The target is a plasmid stabilization protein from the Terrabacteria group.

Target sequence: MKPPRDELLRAALRRFAANPRDPLLRPHKLKGELGDYWAFSVDDDLRVLFRWDGDVCFLVGIGTHDEVY

Starting nanobody, numbered sequentially rather than by an antibody scheme: EVQLVESGGGVVQPGGSLRLSCAASGFTISDYVMYWYRQAAGIERELIAAIRTSGGLIYVDSVKGRFTISRDNSENTMYLQMNSLRAEDTGLYYCARSPGDGDDYGGGDGELSWGQGTLVTVSS

In silico complex, binder last:
């Protein structure tokens, strides 16, 4: 069921754009090989990977929990 | 009434440049998060860039270094400068405004407001 996730993704992206530190997104820095990257949650499973370059944010990918870890 | 009118699309060769405009009326552009989305044939609309109310910038990684989002608050207009265009950049480009007056965390209820789109074709 891909269409429900599109709506959730758009909502999460709106929350992120309004406040990248919104605690409901559970933003966190990744460790190990991905240590320069962050993730925020779209739902219980889906994550968006991002990184900062100064004040500019780059959205680098989207994946499930299993795909990210 | 909220209106978003895109312009500046056209036909361009690979390596070329275009500047898209999104003229806004019915609201103050700096009070909202503003977005550029792209839709290629047979694909869902995809986010490519956003400018936050703070002025902070968001890009998808695939346009890094090639596209620049900006706004001119005195003209109530957002822009997308597109450089080093590639064939895969072909598509209908939409500007969009964040929903309503503030954060909407309820999902679904806060739909984006969309323009009608401007067509960009990158072809030899």
């Amino acid at each position: 069921m891909k269409p429900p996730r599109d709506e959730l993704l758009r909502a999460a992206l709106r929350r992120f754009a309004a406040n990248p530190r919104d605690p409901l997104l559970r933003p966190h820095k990744l460790k190990g090989e991905l240590g320069d990257y962050w993730a925020f949650s779209v739902d219980d499973d889906l994550r968006v990977l991002f990184r900062w370059d100064g004040d500019v944010c780059f959205l680098v990918g989207i994946g499930t929990h299993d795909e990210v870890y | 009434e909220v209106q978003l009118v895109e312009s500046g699309g056209g036909v361009v060769q690979p390596g070329g440049s275009l500047r898209l405009s999104c003229a806004a009326s019915g609201f103050t552009i700096s009070d909202y998060v503003m977005y550029w989305y792209r839709q290629a044939a047979g694909i869902e609309r995809e986010l490519i860039a956003a400018i936050r109310t703070s002025g902070g910038l968001i890009y998808v990684d695939s346009v890094k270094g090639r596209f620049t989002i900006s706004r001119d608050n005195s003209e109530n207009t957002m822009y997308l400068q597109m450089n080093s265009l590639r064939a895969e950049d072909t598509g209908l480009y939409y500007c969009a405004r964040s929903p309503g007056d503030g954060d909407d965390y309820g999902g679904g209820d806060g739909e984006l407001s969309w323009g009608q789109g401007t067509l960009v074709t990158v072809s030899s």

All structures and outcomes here are computed predictions, and none has been tested at the bench.

The first trial is Y59F, in the binder's CDR2. Y59 lies along a target strand, making main-chain hydrogen bonds with C57 and L59 and resting against V56 and F58. Predicted affinity is essentially unchanged, so the starting design remains the current lead. Phenylalanine keeps all of these contacts, which suggests that the tyrosine hydroxyl adds little to a pairing made through the backbone.

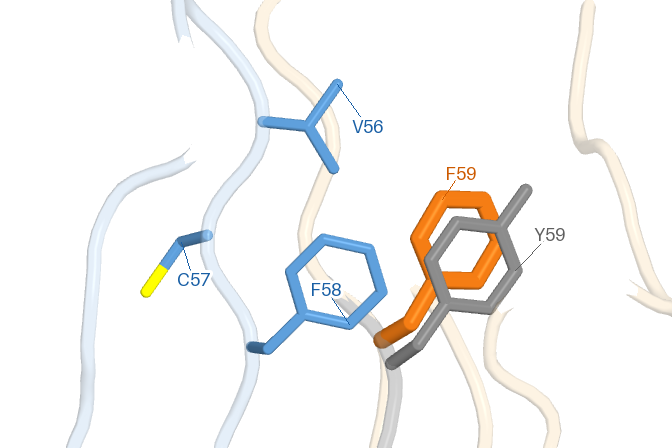
Y59F beside target V56, C57 and F58, with the old side chain gray, the new one orange and the target's residues blue. Throughout, dashed lines are the polar contacts of just the one model drawn; the discussion ignores those that don't recur across predictions.

Trial 2 moves to CDR3 with P99G, replacing a proline that only grazes the target's helical residue R14. Predicted affinity stays about level, and the replacement is set aside. Glycine has no steady contact with the target, although farther along the loop Y105 now reaches target N19 and D109 forms a salt bridge with target R15. A freer backbone may let the loop rearrange without any net benefit.

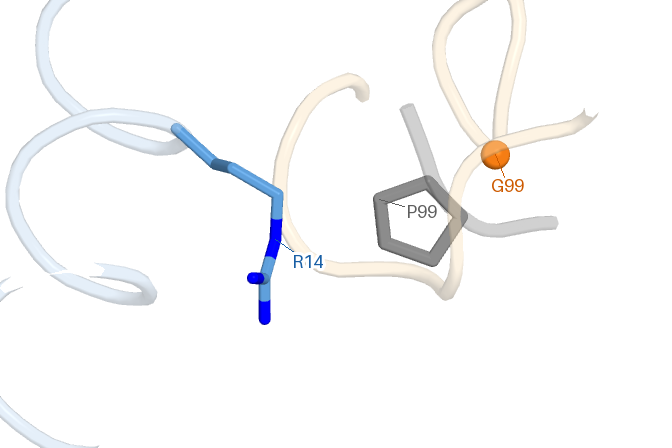
P99G, shown with target R14.

P99A, in trial 3, puts a methyl side chain in place of that same proline at the fringe of target R14. There is no appreciable change in predicted affinity, and the current lead stands. Alanine also loses touch with the target, while the backbone of binder G108 gains a hydrogen bond to R14. The proline ring appears to be neither needed nor much of a hindrance.

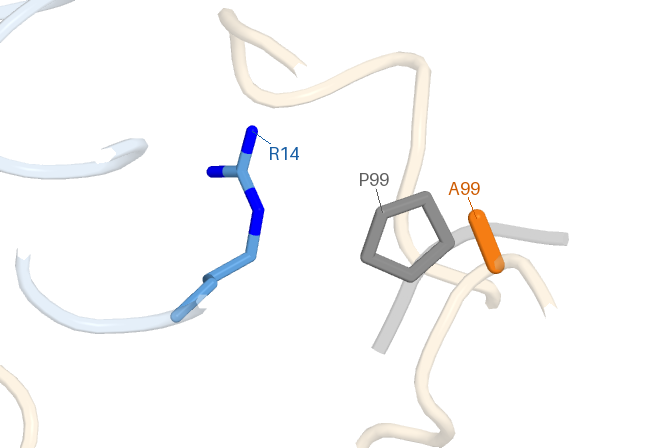
P99A, shown with target R14.

Trial 4 is P99D, which introduces a negative charge where the proline brushes target R14. Predicted affinity is higher, and this variant becomes the current lead. D99 makes no steady contact with the target, so the contacts do not explain the gain. Since glycine and alanine make no difference, losing the proline is unlikely to be enough. A longer-range attraction to the arginines on the target helix is one possibility.

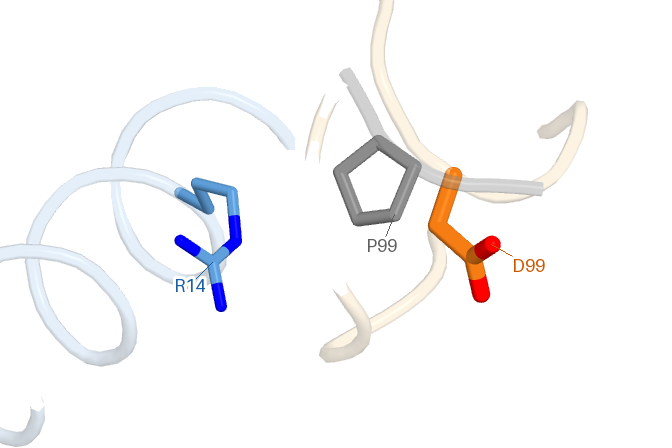
P99D, shown with target R14.

Trial 5 combines R52I+G106S. In CDR2, R52 hydrogen bonds to the backbone of target A17 and lies against A17 and P20, where the helix gives way to a loop; G106, in CDR3, has no steady partner. Predicted affinity is far lower, and neither replacement is kept. The binder can no longer be placed reliably on the target, so there are no new contacts to interpret. Isoleucine cannot supply arginine's side-chain hydrogen bond, which makes it a suspect, but this trial does not separate the two replacements.

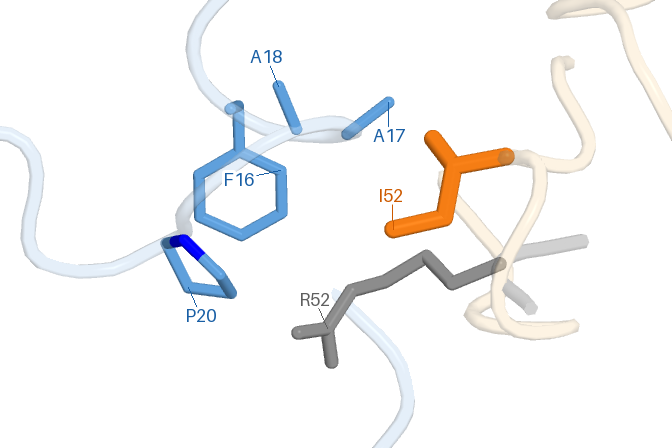
R52I, with target F16, A17, A18 and P20.

In trial 6 the replacements are Y59M+D103K+D104N. Y59 pairs with the target strand and covers V56 and F58, while in CDR3, D103 lightly touches target A18 and D104 has no lasting contact. The combination gives higher predicted affinity, and all three pass into the current lead. M59 retains the backbone bonds to target C57 and L59 and the contact with F58, but gives up V56. Neither K103 nor N104 engages the target steadily. The gain could come from the more flexible methionine or from the altered loop charge, and cannot be assigned to any one replacement.

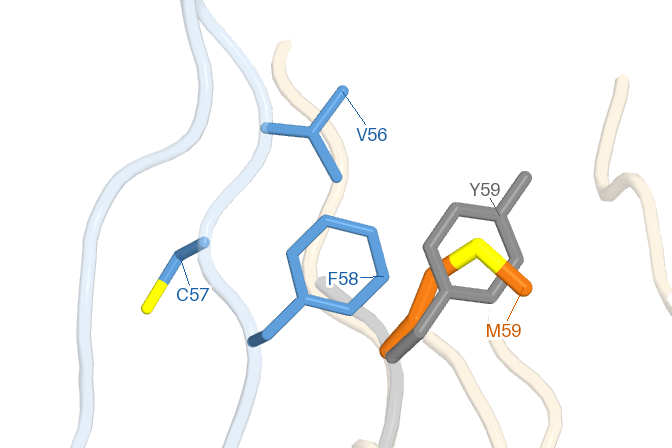
Y59M against target V56, C57 and F58.

Trial 7, R52Q, changes the arginine that bonds to the backbone of target A17 and leans on A17 and P20. Predicted affinity is much the same, so the current lead keeps arginine. Glutamine preserves the hydrogen bond and the P20 contact, and binder V33 picks up target A18. The positive charge therefore seems dispensable, provided a flexible polar side chain can still reach the backbone at the end of the helix.

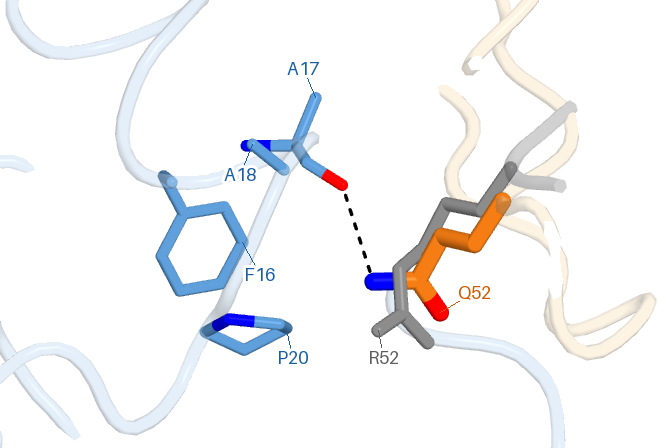
R52Q, with target F16, A17, A18 and P20.

Trial 8 makes R52I alone, exchanging the same partner of target A17 and P20 for a branched hydrocarbon. This time predicted affinity is far lower, and the replacement is rejected. As in trial 5, no dependable binding orientation emerges, so isoleucine is sufficient to do the damage without G106S. Carbonyls at the end of a helix lack their usual partners within it, and the contrast with glutamine suggests that offering one a hydrogen bond matters here. Isoleucine's branching may also fit poorly.

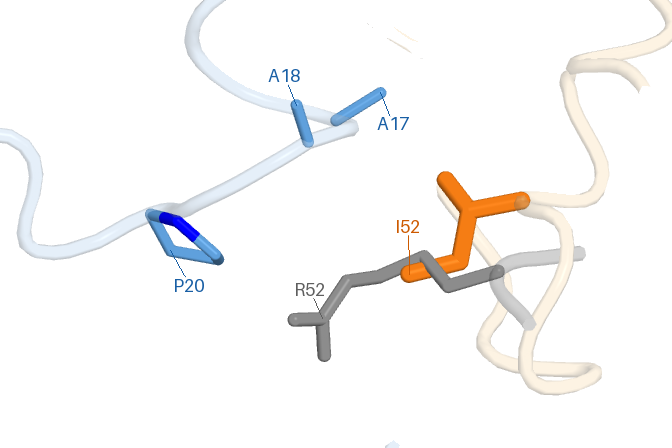
R52I, with target A17, A18 and P20.

Trial 9 is G107S, at a CDR3 glycine that just skims target R15. Predicted affinity hardly moves, and glycine stays. Serine makes the same glancing contact, so its hydroxyl apparently finds nothing useful to do.

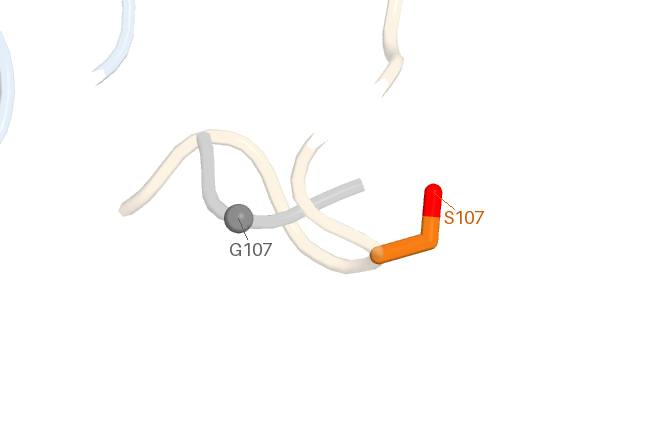
G107S, with the old binder overlaid on the new pose and no target residue near enough to draw.

Y35W, in trial 10, enlarges a CDR1 aromatic that sits against target R14 and A17. Predicted affinity comes out higher, and W35 joins the current lead. Tryptophan keeps both contacts and extends to target L13. These three residues lie together on one side of the helix, and the broader indole probably covers more of their nonpolar surface, including the aliphatic stem of the arginine.

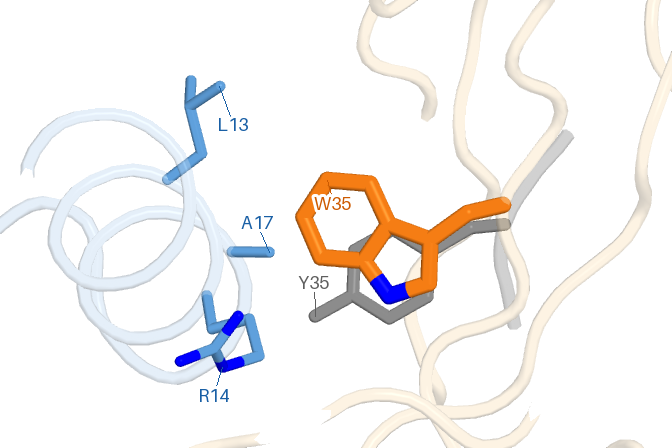
Y35W against target L13, R14 and A17.

Trial 11 makes G110R in CDR3, where the glycine hydrogen bonds to target R14 through its backbone. The result is similar predicted affinity, and the current lead is unchanged. R110 makes the same bond and adds no other contact. An interaction through the main chain can presumably tolerate even a large, charged side chain if that side chain stays clear of the target.

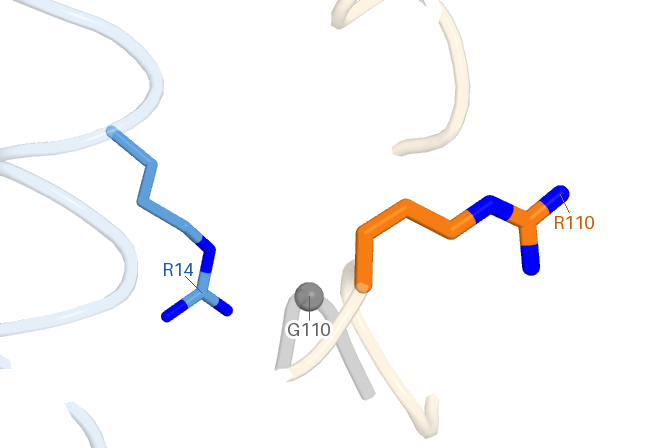
G110R beside target R14.

With R52W, trial 12 places a bulky ring at the position that bonds to the backbone of target A17 and touches P20. Predicted affinity is much lower, and arginine is retained. The binder shifts on the target: W52 lies against L13 and A17, without the hydrogen bond or the P20 contact. Binder W35 leaves target R14 and A17 and picks up R10, binder V33 loses A17, and binder Y37 now touches and hydrogen bonds to target D6. Tryptophan does have a donor, but its rigid ring probably cannot present it as arginine or glutamine can, and the new contacts do not compensate.

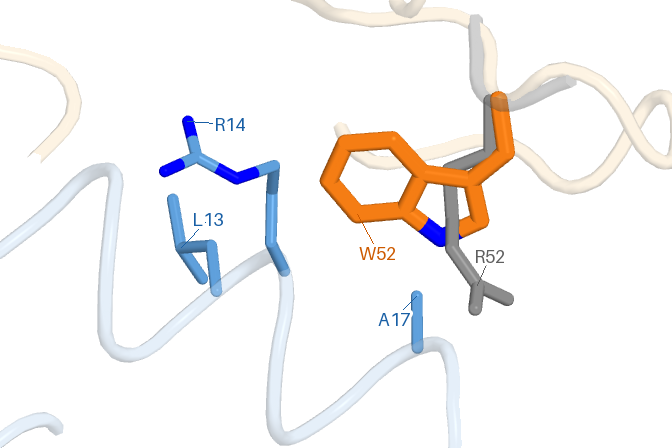
R52W near target L13, R14 and A17, with the old binder overlaid on the new pose.

Trial 13 pairs two CDR3 replacements, S98D+E111G. S98 makes only marginal contact with target R14, and E111 sits close to the like-charged target E7. Predicted affinity is higher with the pair, and both are carried forward. D98 now lies against R14 and forms a salt bridge with it, while the backbone of G111 hydrogen bonds to the same residue. In effect, a carboxylate moves from beside an acid to beside a base. Both the added attraction and the relieved repulsion plausibly help, though their shares are unknown.

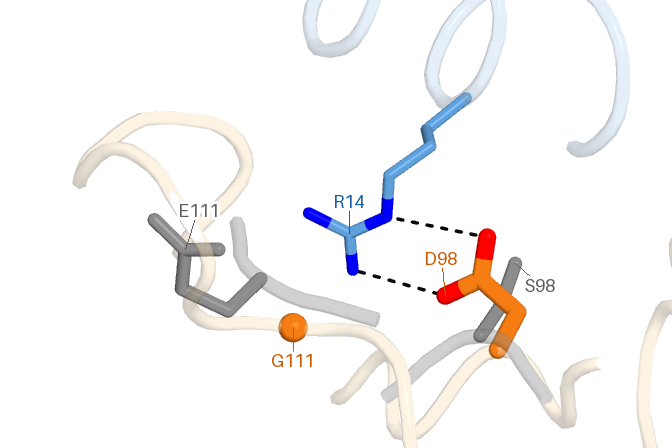
S98D+E111G around target R14.

Trial 14 is M59Y+D98Y+L112Q. M59 pairs with the target strand and touches F58, D98 holds the salt bridge to target R14, and L112 in CDR3 rests on target R10 and R14. Together they leave predicted affinity far lower, and none is kept. Y59 regains target V56, but Y98 meets R14 without a salt bridge, Q112 scarcely reaches it, and binder G111 loses its hydrogen bond. Since earlier leads accommodate tyrosine at 59, the loosened hold around R14 is the likelier cause, although no replacement is isolated.

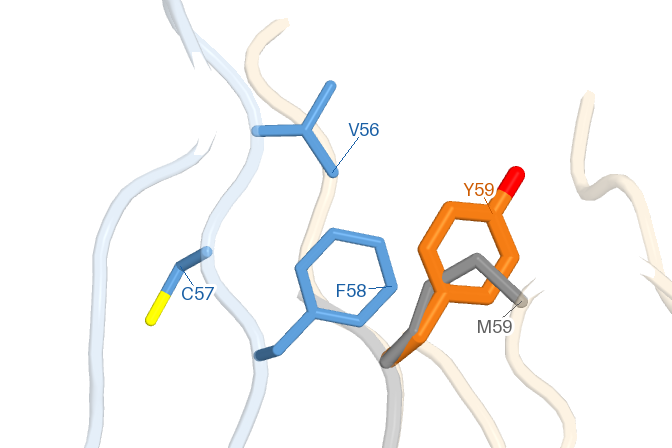
M59Y against target V56, C57 and F58.

In trial 15, V33Y+W35V+Y105Q changes three residues facing the target helix. V33 touches its A17 and W35 spans L13, R14 and A17, while Y105 lies over A11, R14 and R15 and makes a backbone hydrogen bond to R14. Much lower predicted affinity follows, and the current lead stands. Y33 still touches A17, but neither V35 nor Q105 holds a steady contact. The losses spread: binder L47 parts from target L13, G111 from R14, and L112 from R10. Removing two aromatic surfaces probably undermines the packing along the helix, though crowding by Y33 cannot be excluded.

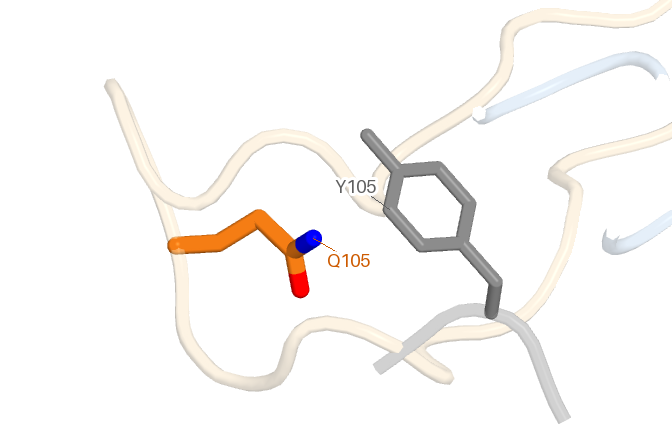
Y105Q, with the old binder overlaid on the new pose and no target residue near enough to draw.

Trial 16, G107K, puts a positive charge on a residue that in the current lead just brushes target E7. Predicted affinity shows no real difference, and the replacement is not adopted. Lysine forms no steady contact with E7 or any other target residue, although binder D109 gains a salt bridge to target R14. Taken with the serine variant, this suggests that a side chain at 107 has little to contribute.

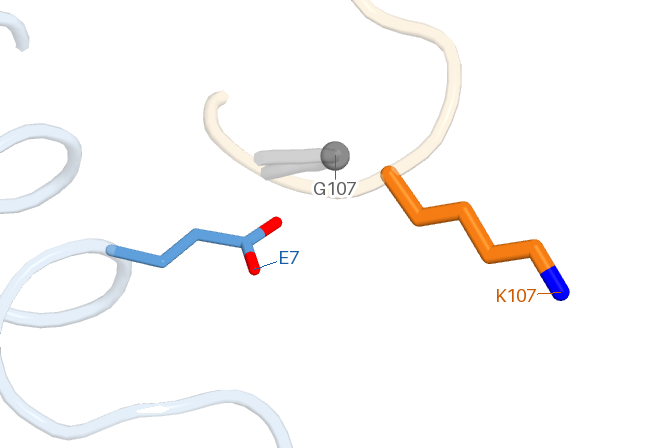
G107K, shown with target E7.

Trial 17 is W35Y, restoring tyrosine where tryptophan covers target L13, R14 and A17. Predicted affinity is about equal, so the current lead keeps W35. Tyrosine loses L13 but holds the other two, while binder R52 gains a hydrogen bond to the backbone of target A18 and binder K64 a salt bridge with target D53. The advantage of tryptophan in trial 10 thus seems to depend on context. These new contacts, or the hold on R14 added since then, may make up for the smaller ring.

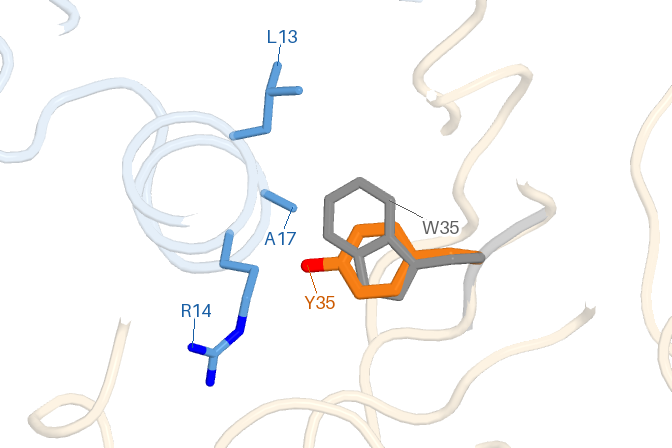
W35Y against target L13, R14 and A17.

The best design overall is the one from trial 13, which carries Y35W+Y59M+S98D+P99D+D103K+D104N+E111G. Its predicted affinity is far higher than that of the starting design, and its interface is modelled with confidence.

Final sequence: EVQLVESGGGVVQPGGSLRLSCAASGFTISDYVMWWYRQAAGIERELIAAIRTSGGLIMVDSVKGRFTISRDNSENTMYLQMNSLRAEDTGLYYCARDDGDGKNYGGGDGGLSWGQGTLVTVSS

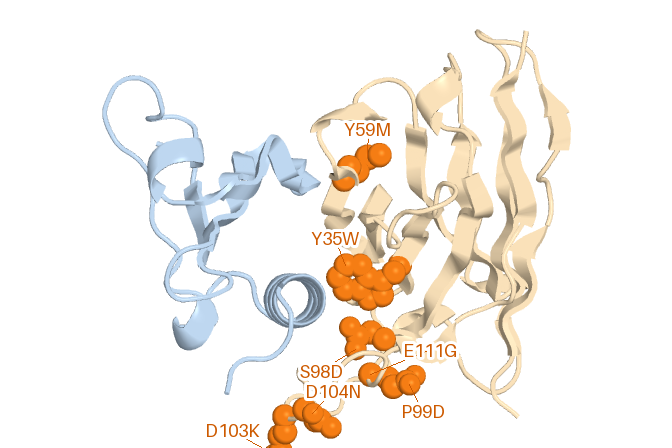
The whole final complex, with the target pale blue, the binder pale orange and the side chains that differ from the start as orange spheres.

The predictions favor a binder that holds both the target's strand and its helix. Along the strand, binder L57, M59 and D61 pair through their backbones with target D55, C57 and L59, while binder I58 sets a hydrophobic side chain against target F16, A17 and L59. Methionine, tyrosine and phenylalanine at binder position 59 all preserve this pairing. At the end of the helix, binder position 52 is best served by a flexible hydrogen-bond donor, arginine or glutamine, that reaches the backbone of target A17.

Along the helix, the favored binder has an aromatic at 35, tryptophan or in the final setting tyrosine, with further packing from V33, L47, Y105 and L112. Target R14 is the focus of CDR3, met by a carboxylate at 98 and the backbone of a glycine at 111. Aspartate at 99 is also favored despite having no steady contact, whereas 107 and 110 are indifferent to the replacements tried. The predictions argue against isoleucine or tryptophan at binder position 52 and, less directly because the evidence comes from combined replacements, against placing an acid beside target E7 or stripping away the packing and charge pairing around target R14.